# Antibody replacements against a Caldisphaera transposase

Target, a Caldisphaera transposase (possibly a single domain): MEKVSEILNSNLEWSDVERFLYYRPYHYHVLIKKTNIGHPKESGYKRSYGEYNGEKYDWRKTLIDGSCAHVREYDTYYIVHRDRVNPDDNLIKHIALDSLKSLPKILPFIIPILLLRYNYKLVKKKRLRRSIK

Starting antibody Fv, numbered sequentially along each chain: VH: QVQLQQPGAELVKPGASVRLSCKASGYTPTRFNVYWVRQRPGQGLQSIGGITTRDDKTNFNERFKTKATLTVDKSSSIAYLQLNSLTSEDSAVYYCTREGLVFIEYYEEYWGQGTLVTVSA VL: DIQMTQTTSSLSASLGDRVTISCRASQDIVVLLNWYQQKPDGTVKLLIYYANRLYSGVSSRFSGSGSGTDYSLTIKNLEQEDIATYFCQQDYSNVWTFGGGTKLEIK

Folding the sequences together gives this model.
Amino acid sequence: MEKVSEILNSNLEWSDVERFLYYRPYHYHVLIKKTNIGHPKESGYKRSYGEYNGEKYDWRKTLIDGSCAHVREYDTYYIVHRDRVNPDDNLIKHIALDSLKSLPKILPFIIPILLLRYNYKLVKKKRLRRSIK
Amino acid sequence: QVQLQQPGAELVKPGASVRLSCKASGYTPTRFNVYWVRQRPGQGLQSIGGITTRDDKTNFNERFKTKATLTVDKSSSIAYLQLNSLTSEDSAVYYCTREGLVFIEYYEEYWGQGTLVTVSA
Amino acid sequence: DIQMTQTTSSLSASLGDRVTISCRASQDIVVLLNWYQQKPDGTVKLLIYYANRLYSGVSSRFSGSGSGTDYSLTIKNLEQEDIATYFCQQDYSNVWTFGGGTKLEIK
């Protein structure tokens, strides 16, 4: 469960939430009960891939300023924040600007490469020691 | 200054139905959530269910799903709780609450004074 | 439905005391927990919403804490007017549920 900075509890349109988040730092997380807002797909949000954490979906919308409203859907509520870049528009830029927490997820793919380079350097050192003798 | 007005008492016979009203006075926005809570004599607060005026969706505590019906007349800002097939176990004070007079980050919740429902032969 | 448990059904304390009332949810309710006071005349008032936020017009002698499944209400410097029954209530699901209540009496 992401840390929640604010709980919004009025009957809202998604434009109200987007305006609220615009005046907050990126990654300021808000919780909104589903009883207080309509479904994001009715307001221009598109289904997007999200982290596996049960049976929930992510919804994203690129805002006028190029930032992204990111909605994570739970059983009775949404958790929403604003990212600098929509990953559906530019994944690499999103990772660079928004996603420091993605490093643990990419480590399984880069660790074998580092081990191969280490082993290569180790083999090269052994050959060099022998030639100096 | 929102105030919720409920009738003071209702006397009904077993097997009958009753419709309880809850009228908001003061400034009344068109979108709000209404929740109903009852309290039997000597017992705690018991949630019945709620209705959201955005989509008229209702949600009920399991034990009230067949007992209760919730509606709202948005033009008059009156919420209604209808209770069917009344028994003496339904004798209680019935409170309405309203959530939703708000700036986006402020919480406001209002309670009525309750309606005493007495089910008596 | 989510069950809310207040294990202490009644509590006696002296004027000026500090008391803590506990509430446990049957599942994680994400700090969506409110505290209510019901006076002997039946009047119900919201004290604390979303676990630790003081409702408008409520004395700062009241405070709330907790997360996940475990929550508490603390009342400082007890006064005669604090004679009441205190209920927790979860606002996580689409259906509210209340704890059984804790009756506070002043010795």

Every structure and outcome here is computed, so binding effects are plausible but unmeasured.

## Heavy E99Q + light Y92R

This candidate comes out far ahead of the start in the prediction and becomes the running best. In CDR-L3, light Arg92 keeps tyrosine's backbone hydrogen bond to target Thr76 and packing against Tyr77, and its positive charge adds a salt bridge to Asp75. Heavy position 99 has no steady contact either way, while heavy Glu105 loses its salt bridge to target Arg24. The new charge pair may help, but neither replacement is tested alone.

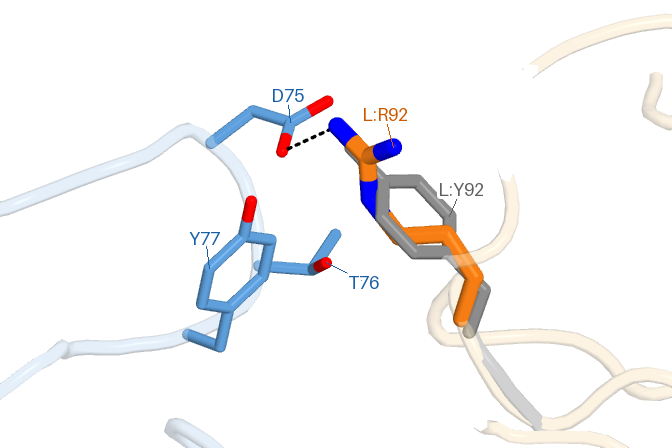
Light Y92R beside target Asp75, Thr76 and Tyr77, with the old side chain gray, the new orange and target residues blue. In every panel, a dashed line is a polar contact in that particular model; some don't hold up in repeat predictions, and the text doesn't count them.

## Heavy F32Q

The prediction puts this candidate level with the running best, which stays. Phenylalanine and glutamine at this CDR-H1 position both only graze target Asn11.

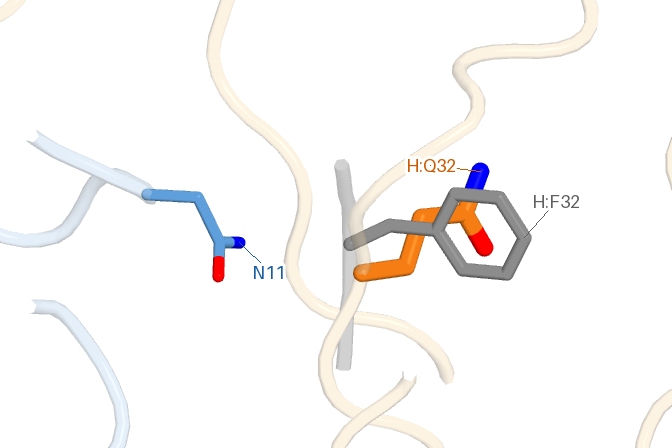
Heavy F32Q beside target Asn11.

## Heavy F32Q + heavy R54Q

Together these fall far behind in the prediction. In CDR-H2, heavy Arg54 forms a salt bridge with target Glu13 and rests against Ile37, whereas neutral Gln54 holds no steady contact. Heavy Gln32 still grazes target Asn11 and is harmless alone, so suspicion falls on R54Q.

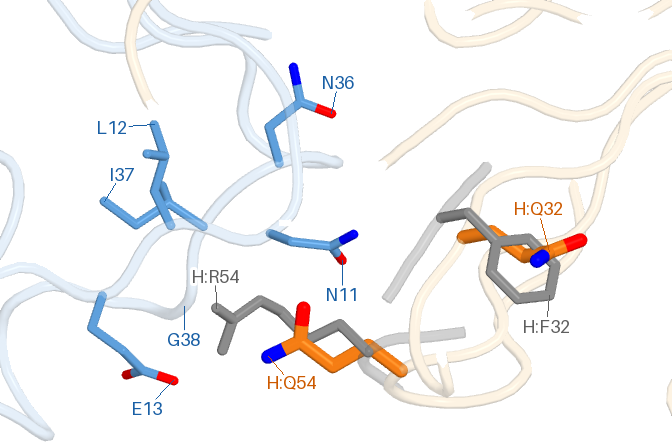
Heavy R54Q and F32Q with target Asn11, Glu13 and Ile37.

## Heavy Y107H + light R92S

This pair comes out behind in the prediction. In CDR-H3, heavy His107 hydrogen-bonds to target Asn9, where tyrosine packed. Short light Ser92 retains the backbone bond to target Thr76 but gives up Asp75 and Tyr77. Arginine's reach and charge may be missed, though either replacement could be responsible.

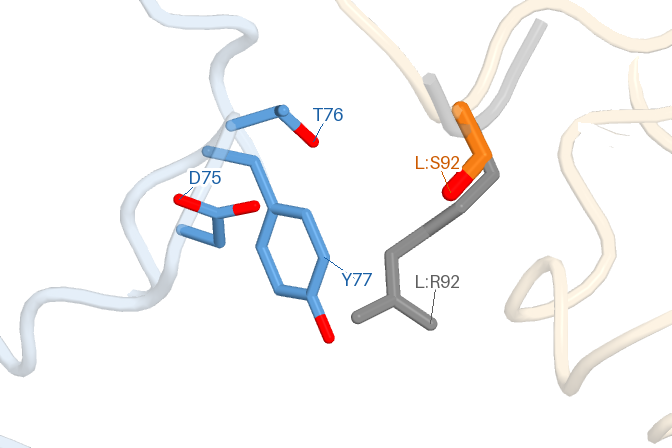
Light R92S beside target Asp75, Thr76 and Tyr77.

## Heavy R54Q

Alone, R54Q lands far behind the running best in the prediction. Glutamine trades the salt bridge to target Glu13 and packing on Ile37 for a hydrogen bond to the Ile37 backbone. The pose shifts, and heavy Ile104 leaves target Leu8, Leu12 and Asp16. Arginine's long, charged side chain seems to help seat the antibody.

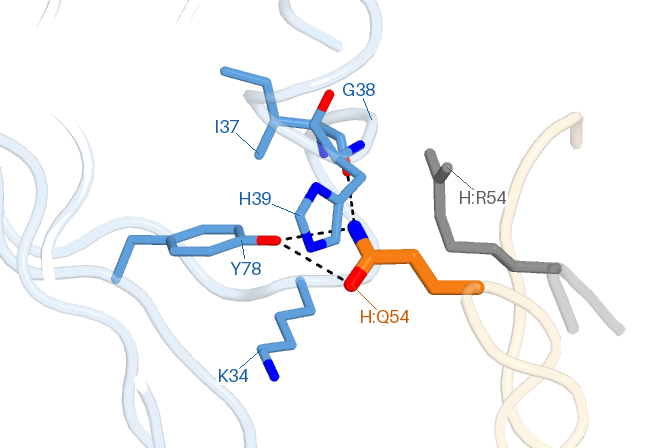
Heavy R54Q near target Ile37 and Gly38, with the old binder laid onto the new pose.

## Heavy Y107W + light R53Q + light S93R

The prediction places this candidate far behind. Heavy Trp107 packs against target Asn9 as tyrosine did, while light Gln53 in CDR-L2 loses arginine's salt bridge to target Glu6. Light Arg93 gains a backbone hydrogen bond to target Lys33 and a salt bridge to Asp75, where serine only brushed Lys33 and Thr76. Added contacts do not ensure improvement, and no single cause is isolated.

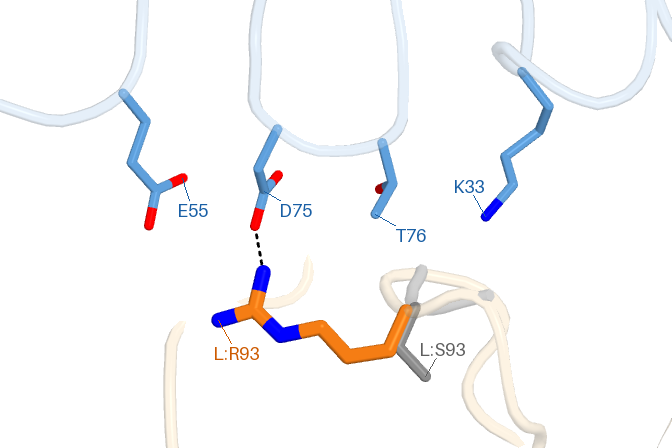
Light S93R with target Lys33, Asp75 and Thr76.

## Heavy T52S + light S93H

Here the candidate trails far behind in the prediction. Lacking threonine's methyl group, heavy Ser52 in CDR-H2 goes from packing against target Thr35 to skimming it and Asn11. Light His93 only brushes target Thr76, and light Asp91 loses its backbone hydrogen bond to target Lys33. These small changes do not clearly explain so large a drop.

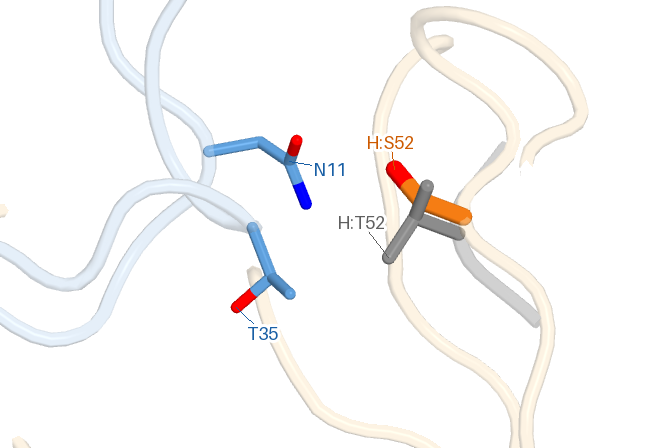
Heavy T52S beside target Asn11 and Thr35.

## Heavy E105T + light R92N + light S93L

These three come out behind in the prediction. Heavy Thr105 packs against target Glu6 and Phe20, where glutamate only grazed Phe20 and Arg24, and light Leu93 packs against target Thr76. Light Asn92 hydrogen-bonds to that threonine but loses target Asp75 and Tyr77. The extra packing may not repay the loss of arginine.

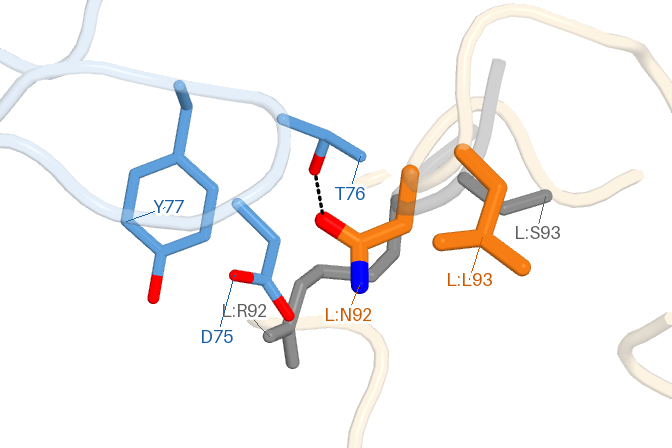
Light R92N and S93L beside target Asp75, Thr76 and Tyr77.

## Heavy N33Y + light N94H

In the prediction this pair finishes far behind, without a reliable pose. Previously, heavy Asn33 hydrogen-bonded to target Asn36, and light Asn94 lay lightly against target Thr35 and Thr76. Larger rings might crowd these polar sites, but the new contacts are unknown.

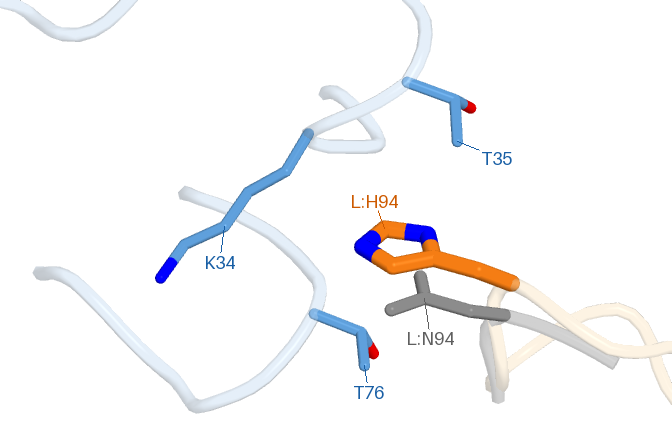
Light N94H near target Lys34, Thr35 and Thr76.

## Light L32T + light D91L

This candidate drops far behind in the prediction, and its placement is uncertain. Light Leu32 in CDR-L1 had covered hydrophobic target Ile7 and Leu31, while light Asp91 held target Lys33 through a salt bridge and a backbone hydrogen bond. Threonine offers less nonpolar surface and leucine cannot pair with a charge, so either could hurt.

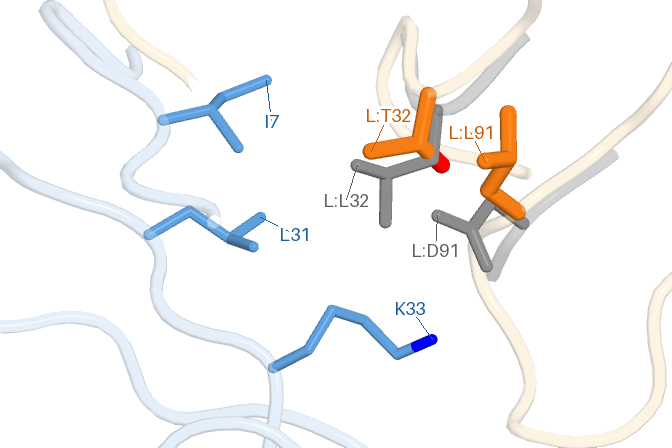
Light L32T and D91L, laid onto the earlier pose, with target Ile7, Leu31 and Lys33.

## Heavy R54E + heavy I104T + light S93T

The prediction leaves this combination far behind and finds no dependable pose. Heavy Glu54 puts a negative charge where arginine paired with target Glu13. Heavy Thr104 is smaller and more polar than the isoleucine that packed against target Leu8, Leu12, Asp16 and Phe20. Both plausibly cost more than replacing the scarcely engaged light Ser93, though the effects are not separated.

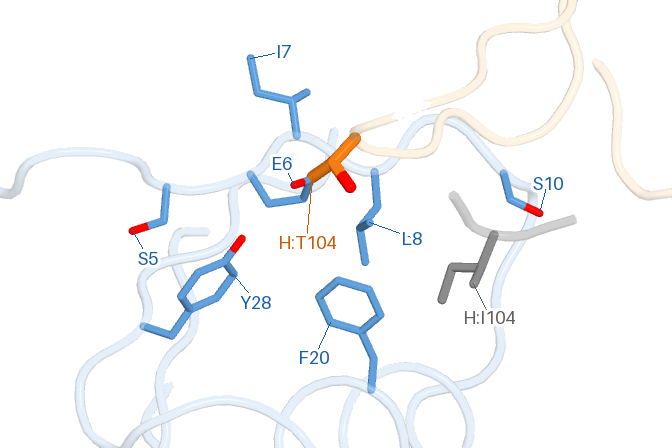
Heavy I104T, laid onto the earlier pose, near target Leu8, Ser10 and Phe20.

## Heavy T52S

On its own, T52S comes out about even in the prediction, and the running best stays. Packing against target Thr35 again fades to slight contact with it and Asn11. The methyl group appears dispensable, pointing to light S93H, or the combination, for the earlier drop.

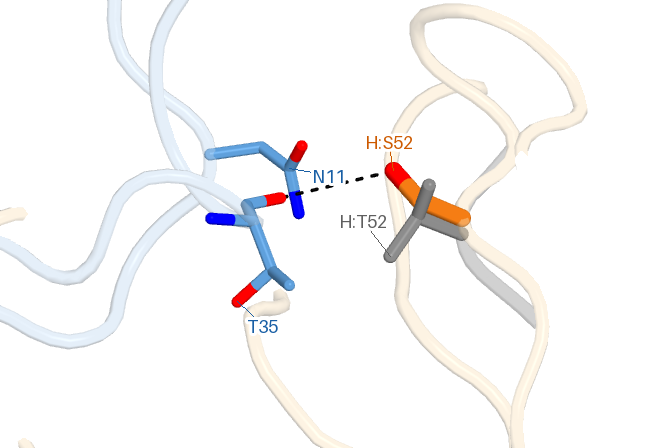
Heavy T52S with target Asn11 and Thr35.

## Heavy L101G

This replacement comes out ahead in the prediction and is carried forward. Heavy Leu101 in CDR-H3 packed against target Asn9, whereas glycine only skims Ser10. Light Arg53 also loses its salt bridge to target Glu6. The contacts do not explain the gain, though glycine may let CDR-H3 settle against this polar target loop.

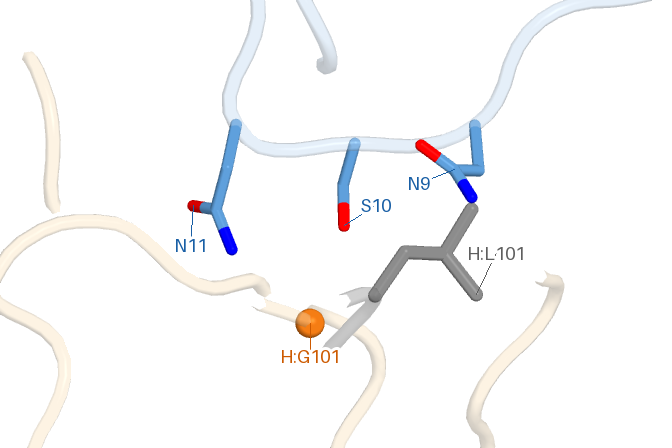
Heavy L101G beside target Asn9, Ser10 and Asn11.

## Heavy F32Q + heavy T52S + light V31N

The candidate moves ahead in the prediction and becomes the running best. Heavy Gln32 now makes a backbone hydrogen bond to target Asn11, and neighboring heavy Arg31 gains hydrogen bonds to that residue and a salt bridge to target Asp16. Heavy position 52 stays in slight contact, while light Asn31 gives up valine's faint touch on target Ile7. Both heavy replacements were neutral alone on an earlier design, so the gain may reflect V31N, the combination or the Gly101 background.

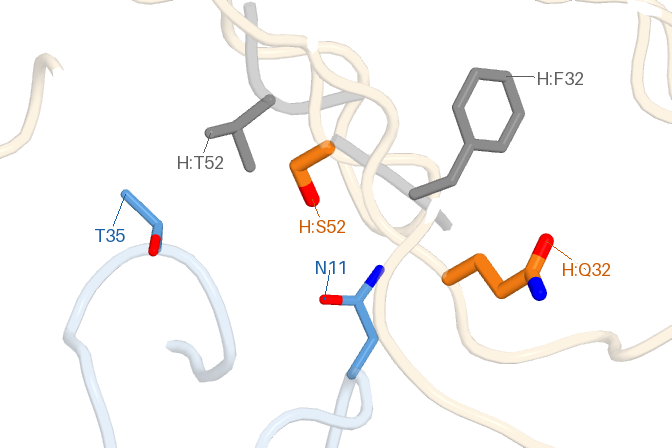
Heavy T52S and F32Q beside target Asn11 and Thr35.

## What the predictions favor

The best design carries heavy F32Q + T52S + E99Q + L101G and light V31N + Y92R, and comes out far ahead of the start, with a confidently predicted interface.

Final sequence: VH: QVQLQQPGAELVKPGASVRLSCKASGYTPTRQNVYWVRQRPGQGLQSIGGISTRDDKTNFNERFKTKATLTVDKSSSIAYLQLNSLTSEDSAVYYCTRQGGVFIEYYEEYWGQGTLVTVSA VL: DIQMTQTTSSLSASLGDRVTISCRASQDIVNLLNWYQQKPDGTVKLLIYYANRLYSGVSSRFSGSGSGTDYSLTIKNLEQEDIATYFCQQDRSNVWTFGGGTKLEIK

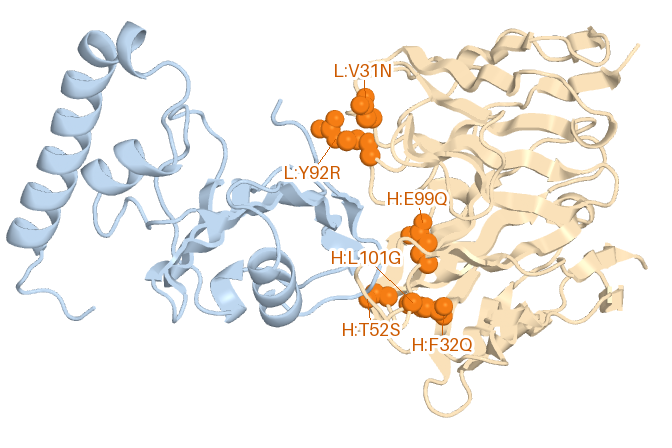
The final complex, target pale blue and binder pale orange, with side chains that differ from the start as orange spheres.

The predictions favor hydrogen-bonding partners around target Asn9 to Asn11, supplied by heavy Arg31, Gln32 and Asn33 and the backbone of a compact Gly101. Hydrophobic side chains suit the nonpolar patches: heavy Ile104 against target Leu12 and Phe20, light Leu32 against target Leu31 and Tyr77, and light Tyr50 against target Val4 and Ile7.

They also favor complementary charges, with light Asp91 facing target Lys33 and light Arg92 reaching target Asp75. Arginine is preferred at heavy 54, although in the final model it packs against target Asn11 and Ile37 without the Glu13 salt bridge.

The clearest replacement to avoid is heavy R54Q. With less certainty, since these changes appear only in combinations, the predictions disfavor shortening light Arg92, enlarging light Ser93, placing rings at heavy 33 and light 94, removing the charge at light 91, and making heavy 104 or light 32 polar.